The target was a toxin of the PemK/MazF family, from a type II toxin-antitoxin system in the Terrabacteria group. Its binding site spanned strands and neighbouring loops, with hydrophobic side chains lying among charged ones.

Target sequence, possibly one domain of the protein: MVTAATPAHGELWHYLPTIAGREKPSSLGGDRVLIVSRTAANAILPTVLAVPVELTPKMPGLAVPFSDADPLPGLSAVVYRITPVYRPWLQDRIGVVSESTLRQVVGALVGLVAPDTVISPER

The binder was a nanobody (VHH) with this starting sequence: EVQLVESGGGLVQPGGSLTLSCAASGFTISNYLMAWYRQAPGKKRELVAYILSSGRTDYMKSVKGRFTISRDNAKNSVYLQMNSLRAEDTAVYYCAARSPDTSSPYWGQGTLVTVSS

Here is the predicted structure of the unmutated complex.
Amino acid sequence: MVTAATPAHGELWHYLPTIAGREKPSSLGGDRVLIVSRTAANAILPTVLAVPVELTPKMPGLAVPFSDADPLPGLSAVVYRITPVYRPWLQDRIGVVSESTLRQVVGALVGLVAPDTVISPER
Amino acid sequence: EVQLVESGGGLVQPGGSLTLSCAASGFTISNYLMAWYRQAPGKKRELVAYILSSGRTDYMKSVKGRFTISRDNAKNSVYLQMNSLRAEDTAVYYCAARSPDTSSPYWGQGTLVTVSS
């Protein structure tokens, strides 16, 4: 069980929400998360913000698929299910997603929380 | 030259067992994520199981409890023990390796598993 390293932005992890005594993840269908919070915040806070990564998302058009450049092609990041995750629930690091995939995930998150009106960039 | 070579496929009856092997050459697997994928006729390639360098494993739901992935870093090889085989397990099985930097996936050529009575 890995407990030492700060989870980094863009890392894919196995995670196990603890109830004391549980040691085995259940399946490919729900035990992985992609870290989306910044590494500097992850170093300070007891939780990270993460997005579930699933093989068969219920709404595939609302998920960001992994490509061949990612650790597990065929899985998808289900961005609308973003959730805080306690750092001790993170078990093993699976890998790092590509910059392109991470950009798509962050873009989808921004789209979900953007104001209902168009915002002009400030100069 | 980097290669992944699968072996052990064949024809087997439902309920039977097979062991697939994946031998790597041209690189060492010890710090790689190793995985098995399969592709049935007319279907997309799908993840079956993977094993991390730490030894942690995970499986697709339909094979959990029937299939076991393992690695032998000293032999530079990965295995898939398939038990209680079903007709829906019929597919070409591919071995895959991913380096720690995720930018250099390697794929094998595949081995055919046919489960029929």

All structures and changes in binding were computed, not measured. Numbering is sequential along each chain and follows no antibody scheme.

At the start, the binder's CDR2 lay against target His14, Leu28, Arg32, Asp92 and Ile94, while CDR1, CDR3 and framework Tyr37 met the target loop from Asp68 to Pro73. Each variant was made from the best design so far, called the reference, and compared with it.

S104F, in CDR3, ranked better than the starting design and became the reference. Neither serine nor phenylalanine held a steady contact with the target. Elsewhere, binder Leu33 gained packing against target Pro71, and binder Tyr37 against target Pro73. The ring may have acted indirectly, by changing how CDR3 sat on the nanobody.

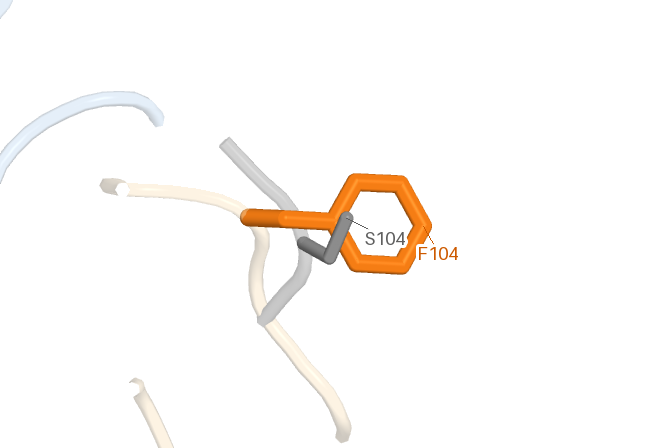
S104F, with the old side chain in gray and the new in orange; target residues, blue in close-ups, were too distant to be drawn here. These views use one predicted model apiece and draw its polar contacts as dashes; the text follows the consensus of the predictions, so the two can differ.

With S103K, also in CDR3, computed binding went down, and the reference stayed. The serine had hydrogen-bonded to the backbone of target Val96, whereas lysine found no lasting partner. Binder Leu33 also lost its contact with target Pro71. A long, charged side chain probably fitted poorly where a small hydroxyl had approached the backbone.

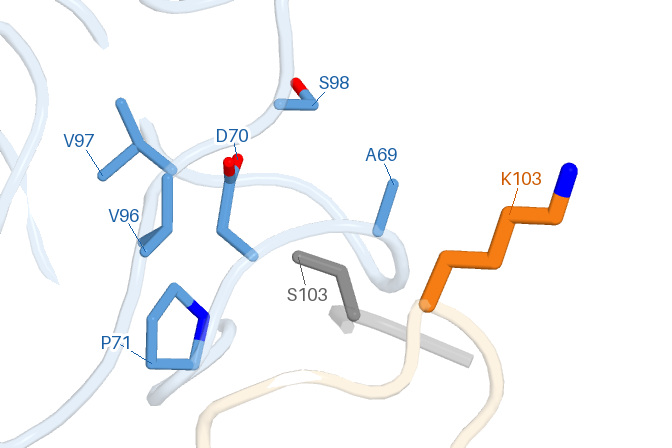
S103K with target Ala69 to Pro71 and Val96 to Ser98.

P105K made the design more likely to bind, by the model, and was carried forward. This CDR3 proline had only grazed target Asp68, and lysine did little more with Asp68 and Ala69. The surrounding contacts shifted: binder Thr102 gained packing and a hydrogen bond to the backbone at target Ala69, while binder Pro100 and Asp101 lost their bonds to target Arg93. Removing proline's backbone constraint may have let the loop settle differently.

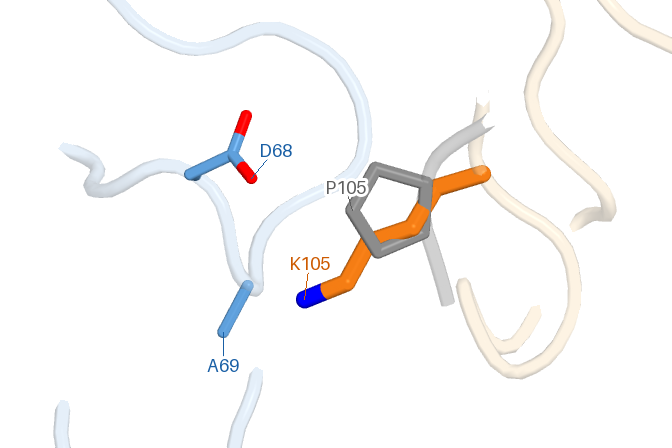
P105K with target Asp68 and Ala69.

The CDR1 mutation L33I ranked about the same, so the reference was unchanged. Leucine had rested against target Leu72, and isoleucine, which branches nearer the backbone, rested against target Ile94 instead. Binder Arg98 added a hydrogen bond to the backbone of target Pro71. The exchange of hydrophobic partners appeared to be an even trade.

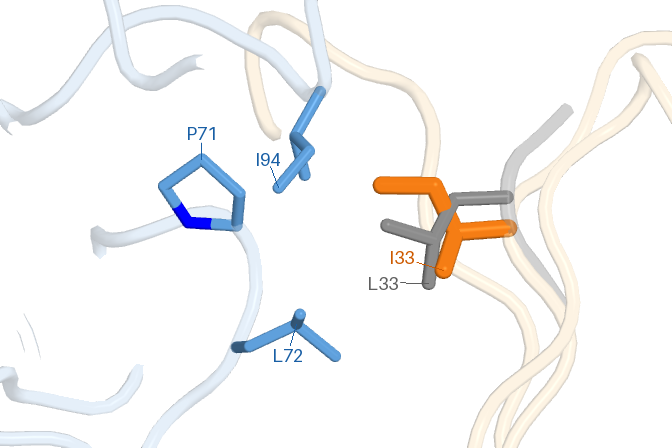
L33I with target Pro71, Leu72 and Ile94.

R98T and K105S, made together in CDR3, ranked worse and were not kept. Binder Arg98 had formed a salt bridge with target Asp68 and hydrogen bonds to the backbone of Asp68 and Asp70. The much shorter threonine only leaned on target Pro71. Binder position 105 stayed at the fringe with either residue. Loss of the arginine's bonds was a plausible cause, though this variant could not separate the mutations.

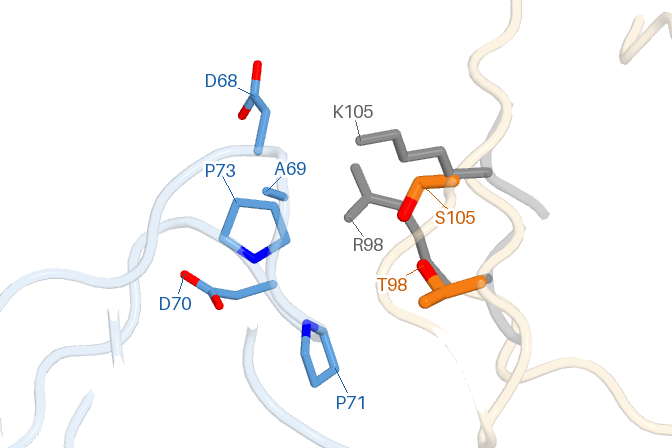
R98T and K105S with target Asp68 to Pro71 and Pro73.

Computed binding went up when L33I was paired with K105S, and this variant became the reference. Binder Ile33 again met target Ile94 in place of Leu72, and binder Arg98 again reached the backbone of target Pro71. Ser105 had no persistent target contact, and binder Thr102 let go of target Ala69 and Asp70. Since L33I alone had been neutral, the gain seemed to come from K105S or from the combination, but the contacts did not explain it.

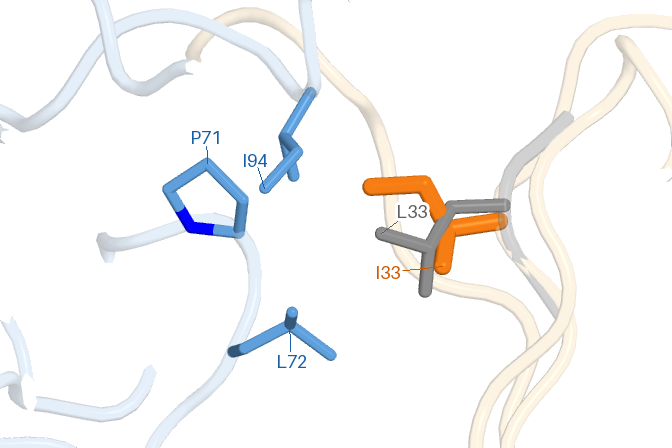
L33I, from the variant also carrying K105S, with target Pro71, Leu72 and Ile94.

P100L, in CDR3, ranked far worse and was dropped. The backbone of binder Pro100 had hydrogen-bonded to the backbone of target Val96. Leucine gave up that bond and lay against target Arg93 and Ile94, while in CDR2, Tyr50 lost its packing with target His14 and Arg56 with target Asp92. Proline probably held the loop in a shape suited to the target strand, which extra hydrophobic contact could not replace.

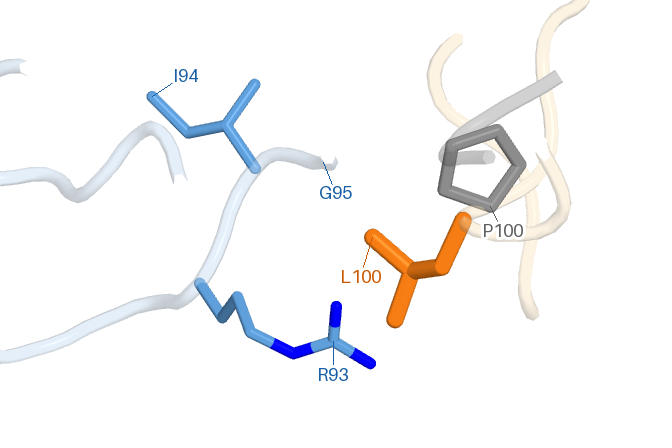
P100L with target Arg93, Ile94 and Gly95.

Y50L, in CDR2, left the design far less likely to bind, by the model, and the reference stood. The tyrosine had hydrogen-bonded to target His14 and Arg32 and nestled against His14, Leu28 and Leu72. With leucine, the binder could not be placed reliably, so no new contacts could be read. A smaller aliphatic side chain seemed a poor substitute for the broad ring in this partly polar, partly hydrophobic patch.

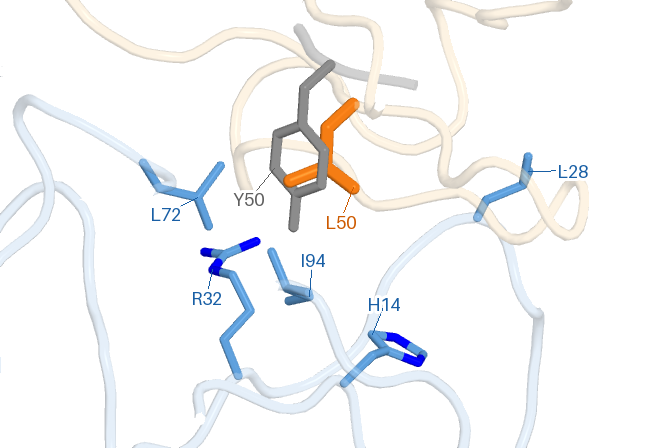
Y50L with target His14, Leu28, Arg32, Leu72 and Ile94.

The CDR2 pair Y50Q and D58L sent computed binding sharply down and was discarded. In the reference, binder Asp58 had formed a salt bridge with target Arg32 and touched His14 and Leu28, all partners it shared with binder Tyr50. The variant lacked both the ring and the charge, and its modelled position was too uncertain to interpret. Either loss could have contributed.

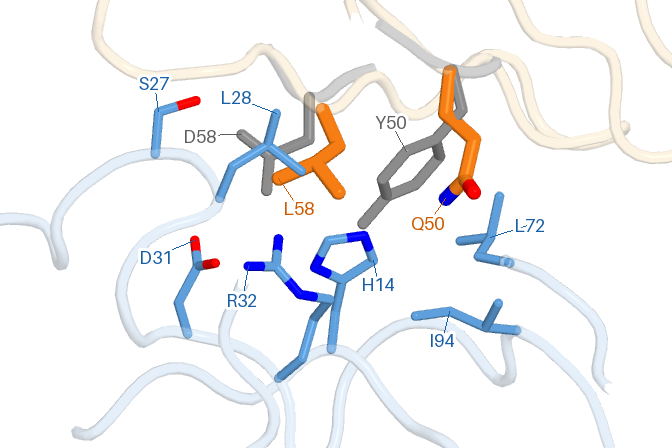
Y50Q and D58L laid onto the reference's pose, with target residues including His14, Leu28, Asp31, Arg32 and Leu72.

S54H left computed binding essentially unchanged and was not adopted. This CDR2 serine had hydrogen-bonded to target Asp92, which histidine only brushed, and binder Leu52 lost its packing against the same aspartate. The hydrogen bond apparently contributed little, as is common where water can take the place of a polar partner.

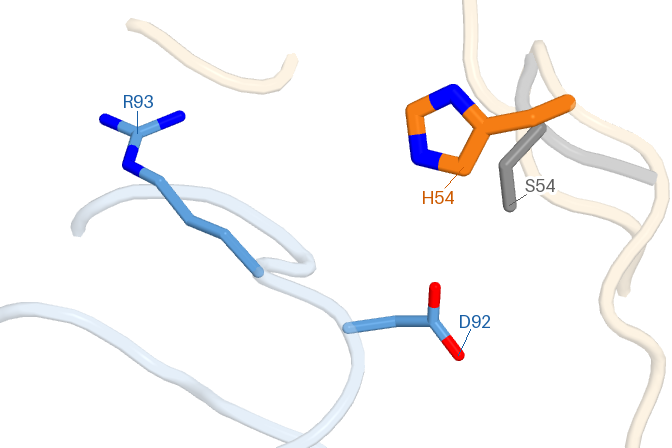
S54H with target Asp92 and Arg93.

A variant combining R98T and F104P in CDR3 ranked worse and was set aside. Threonine only skimmed target Pro71 to Pro73, giving up the arginine's salt bridge and its hydrogen bonds to the target backbone. Binder Trp107 also lost its hydrogen bond to target Asp68, and a new salt bridge from binder Arg45 to that residue evidently did not compensate. Neither residue at binder position 104 engaged the target steadily, and the share due to F104P was unclear.

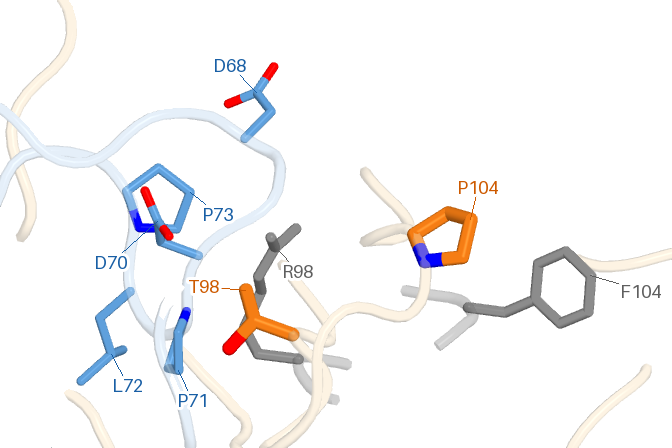
R98T and F104P with target Asp68 and Asp70 to Pro73.

S54R ranked level with the reference, which was retained. Arginine could in principle have paired with target Asp92, but it made only glancing contact in place of the serine's hydrogen bond. Together with the histidine result, this suggested a tolerant CDR2 position, where placing an opposite charge nearby was not enough to create a salt bridge.

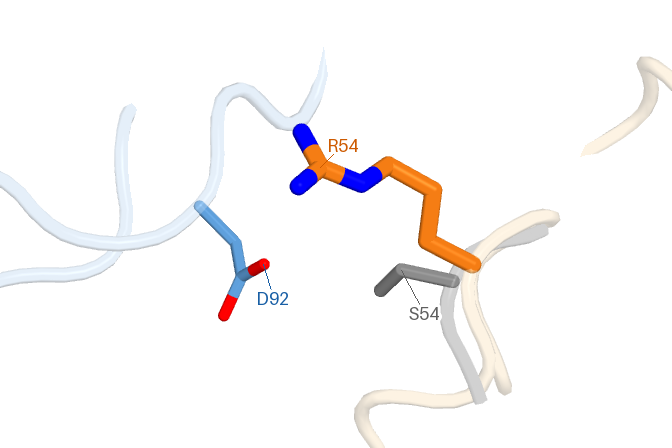
S54R with target Asp92.

Y50W in CDR2 with T102N in CDR3 ranked far worse, and neither was carried forward. Tryptophan lay against target Arg32 and Leu72 but lost the tyrosine's hydrogen bonds and its packing with target His14 and Leu28. Binder Asn102 made more contact than threonine had, including hydrogen bonds to the backbone of target Ala69 and Val96. A poor fit of the bulkier ring was the likelier cause, although neither mutation was tested alone.

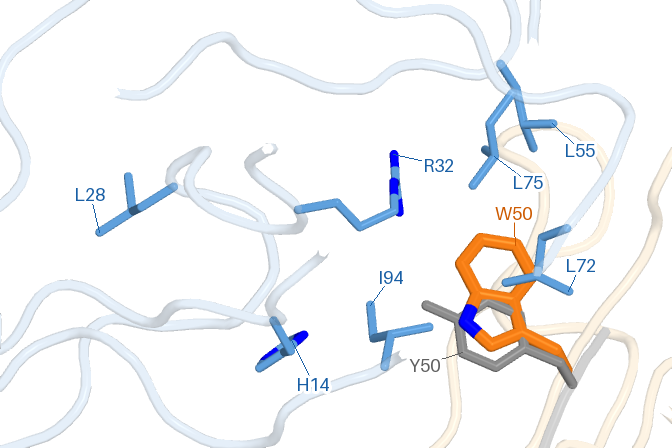
Y50W with target residues including His14, Leu28, Arg32 and Leu72.

R98T alone lowered computed binding, so the arginine stayed. Threonine kept packing against target Pro71 and a hydrogen bond to its backbone, but no longer reached Asp68 or Asp70. Binder Ser54 and Trp107 lost their hydrogen bonds too. This isolated a cost that could account for both earlier pairs containing R98T. Arginine's length and its spread of hydrogen-bond donors probably suited the backbone carbonyls of this acidic loop.

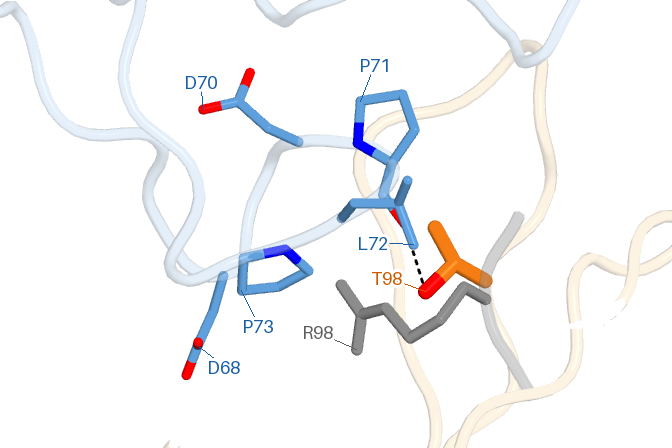
R98T with target Asp68, Asp70, Pro71, Leu72 and Pro73.

With T102S, the design was about as likely to bind as before, by the model, and the reference was kept. The CDR3 threonine had lightly touched target Val96 to Ser98, and serine touched target Ala69 just as lightly. With so little contact either way, the missing methyl group seemed unimportant.

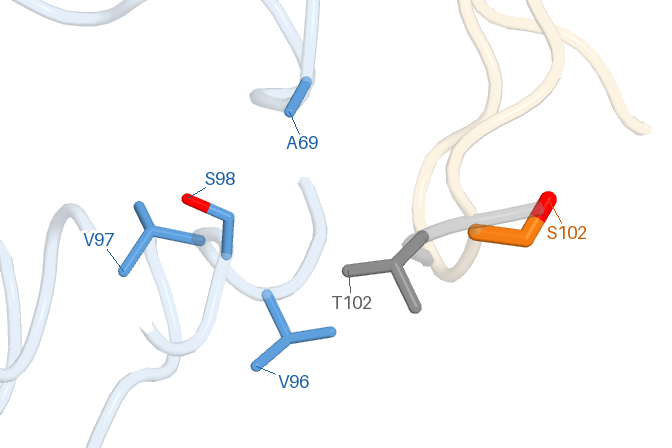
T102S with target Ala69 and Val96 to Ser98.

Y59S in CDR2 together with P100Y in CDR3 brought a large fall in computed binding and was rejected. Binder Tyr59 had been only marginally in contact with target Ser27 and Leu28, and serine held no steady contact. Tyr100, like leucine before it, lay against target Arg93 and Ile94 and lost the backbone bond to Val96. Binder Arg98 also lost its bonds to target Asp68 and Asp70. The resemblance to P100L pointed to the missing proline, though a cost from Y59S could not be excluded.

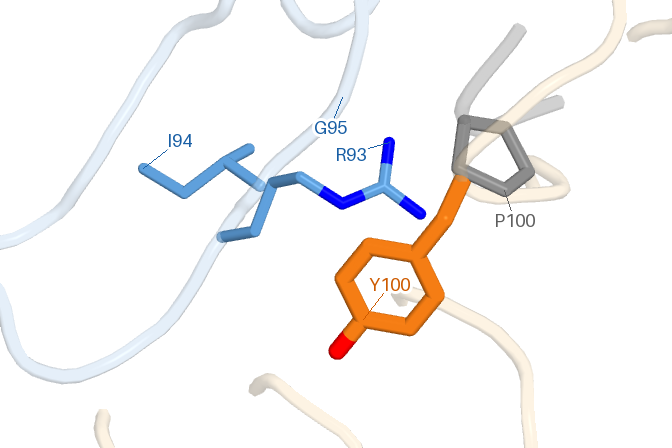
P100Y with target Arg93, Ile94 and Gly95.

D58Y, in CDR2, ranked worse and was not kept. The aspartate had sat close to the like charge of target Asp31, but it had also formed the salt bridge with target Arg32. Tyrosine removed both interactions, stayed against target His14 and hydrogen-bonded to target Asp92, while binder Leu47, Ser54 and Arg56 each lost contact with a target partner. The salt bridge and compact fit were probably worth more than relief from the repulsion.

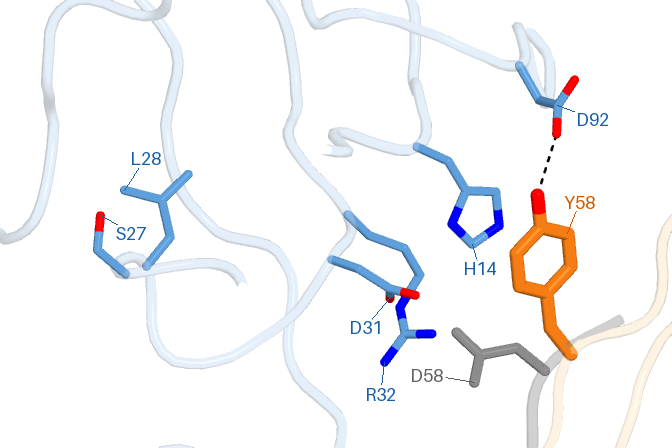
D58Y with target His14, Ser27, Leu28, Asp31, Arg32 and Asp92.

Computed binding held steady with Y50F and L52I in CDR2, and the reference remained. Phenylalanine lacked the tyrosine's hydrogen bonds but fitted against target His14, Arg32, Leu72 and Ile94, and binder Asp58 picked up a hydrogen bond to His14. Binder Ile52 kept leucine's partners, target Asp92 and Ile94. In this pairing, the ring at position 50 appeared to matter more than its hydroxyl. Target Asp68 lost its salt bridge with binder Arg98 and its hydrogen bond with binder Trp107 at no net cost, hinting that the arginine's value lay more in its bonds to the target backbone.

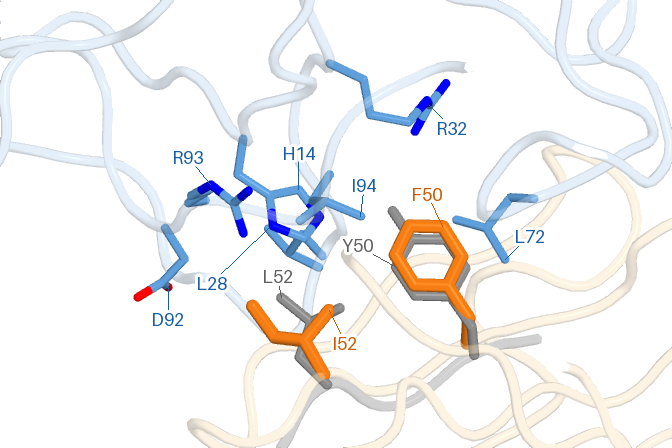
Y50F and L52I with target residues including His14, Arg32, Leu72, Asp92 and Ile94.

D58F made the design far less likely to bind, by the model, and was discarded. Phenylalanine kept contact with target His14 but lost Leu28 and the salt bridge to Arg32. Binder Leu47 came away from target Leu72, Leu52 from target Ile94, and Ser54 lost its bond to target Asp92. As with tyrosine, a bulky neutral ring seemed to disturb its neighbours. Tyrosine's hydrogen bond may explain why its penalty had been smaller.

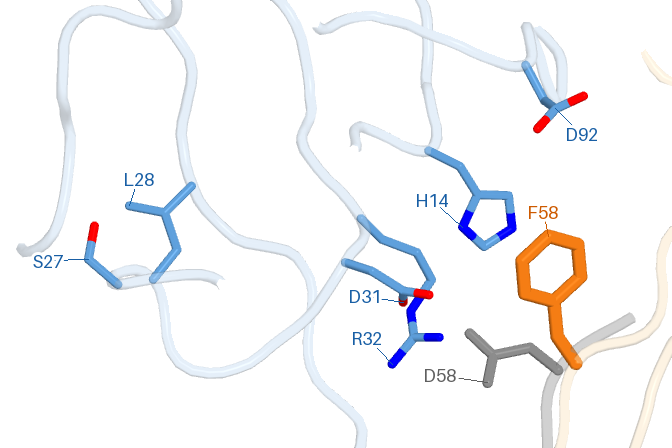
D58F with target His14, Ser27, Leu28, Asp31, Arg32 and Asp92.

The best design overall was the variant that added L33I and K105S. It differed from the start by L33I, S104F and P105S, ranked far better than the start, and had a confidently predicted interface.

Its sequence was: EVQLVESGGGLVQPGGSLTLSCAASGFTISNYIMAWYRQAPGKKRELVAYILSSGRTDYMKSVKGRFTISRDNAKNSVYLQMNSLRAEDTAVYYCAARSPDTSFSYWGQGTLVTVSS

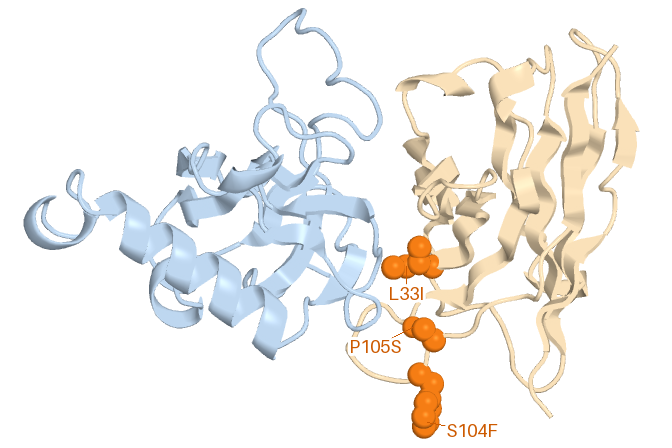
The whole final complex, with the target in pale blue, the binder in pale orange and the side chains that differ from the start as orange spheres.

Against this target, the predictions favored an interface carried by binder positions 50, 58, 98 and 100. Position 50 did best with a single aromatic ring against target His14 and Leu72, either tyrosine or, alongside L52I, phenylalanine. Position 58 favored a small acidic side chain paired with target Arg32, despite the nearby Asp31. Position 98 favored arginine reaching the backbone of the target loop from Asp68 to Pro71, and position 100 favored proline, with its backbone bonded to target Val96. Around these, aliphatic side chains at binder positions 33, 47 and 52 covered target Leu72, Leu75 and Ile94.

The predicted gains involved CDR3 positions with little direct contact, where Phe104 and Ser105 ranked best, while positions 54 and 102 tolerated the single mutations tried. The predictions disfavored leucine at 50, and possibly glutamine and tryptophan, which were tried only in pairs. They also weighed against aromatic rings at 58, threonine at 98, bulky replacements for Pro100 and lysine in place of Ser103.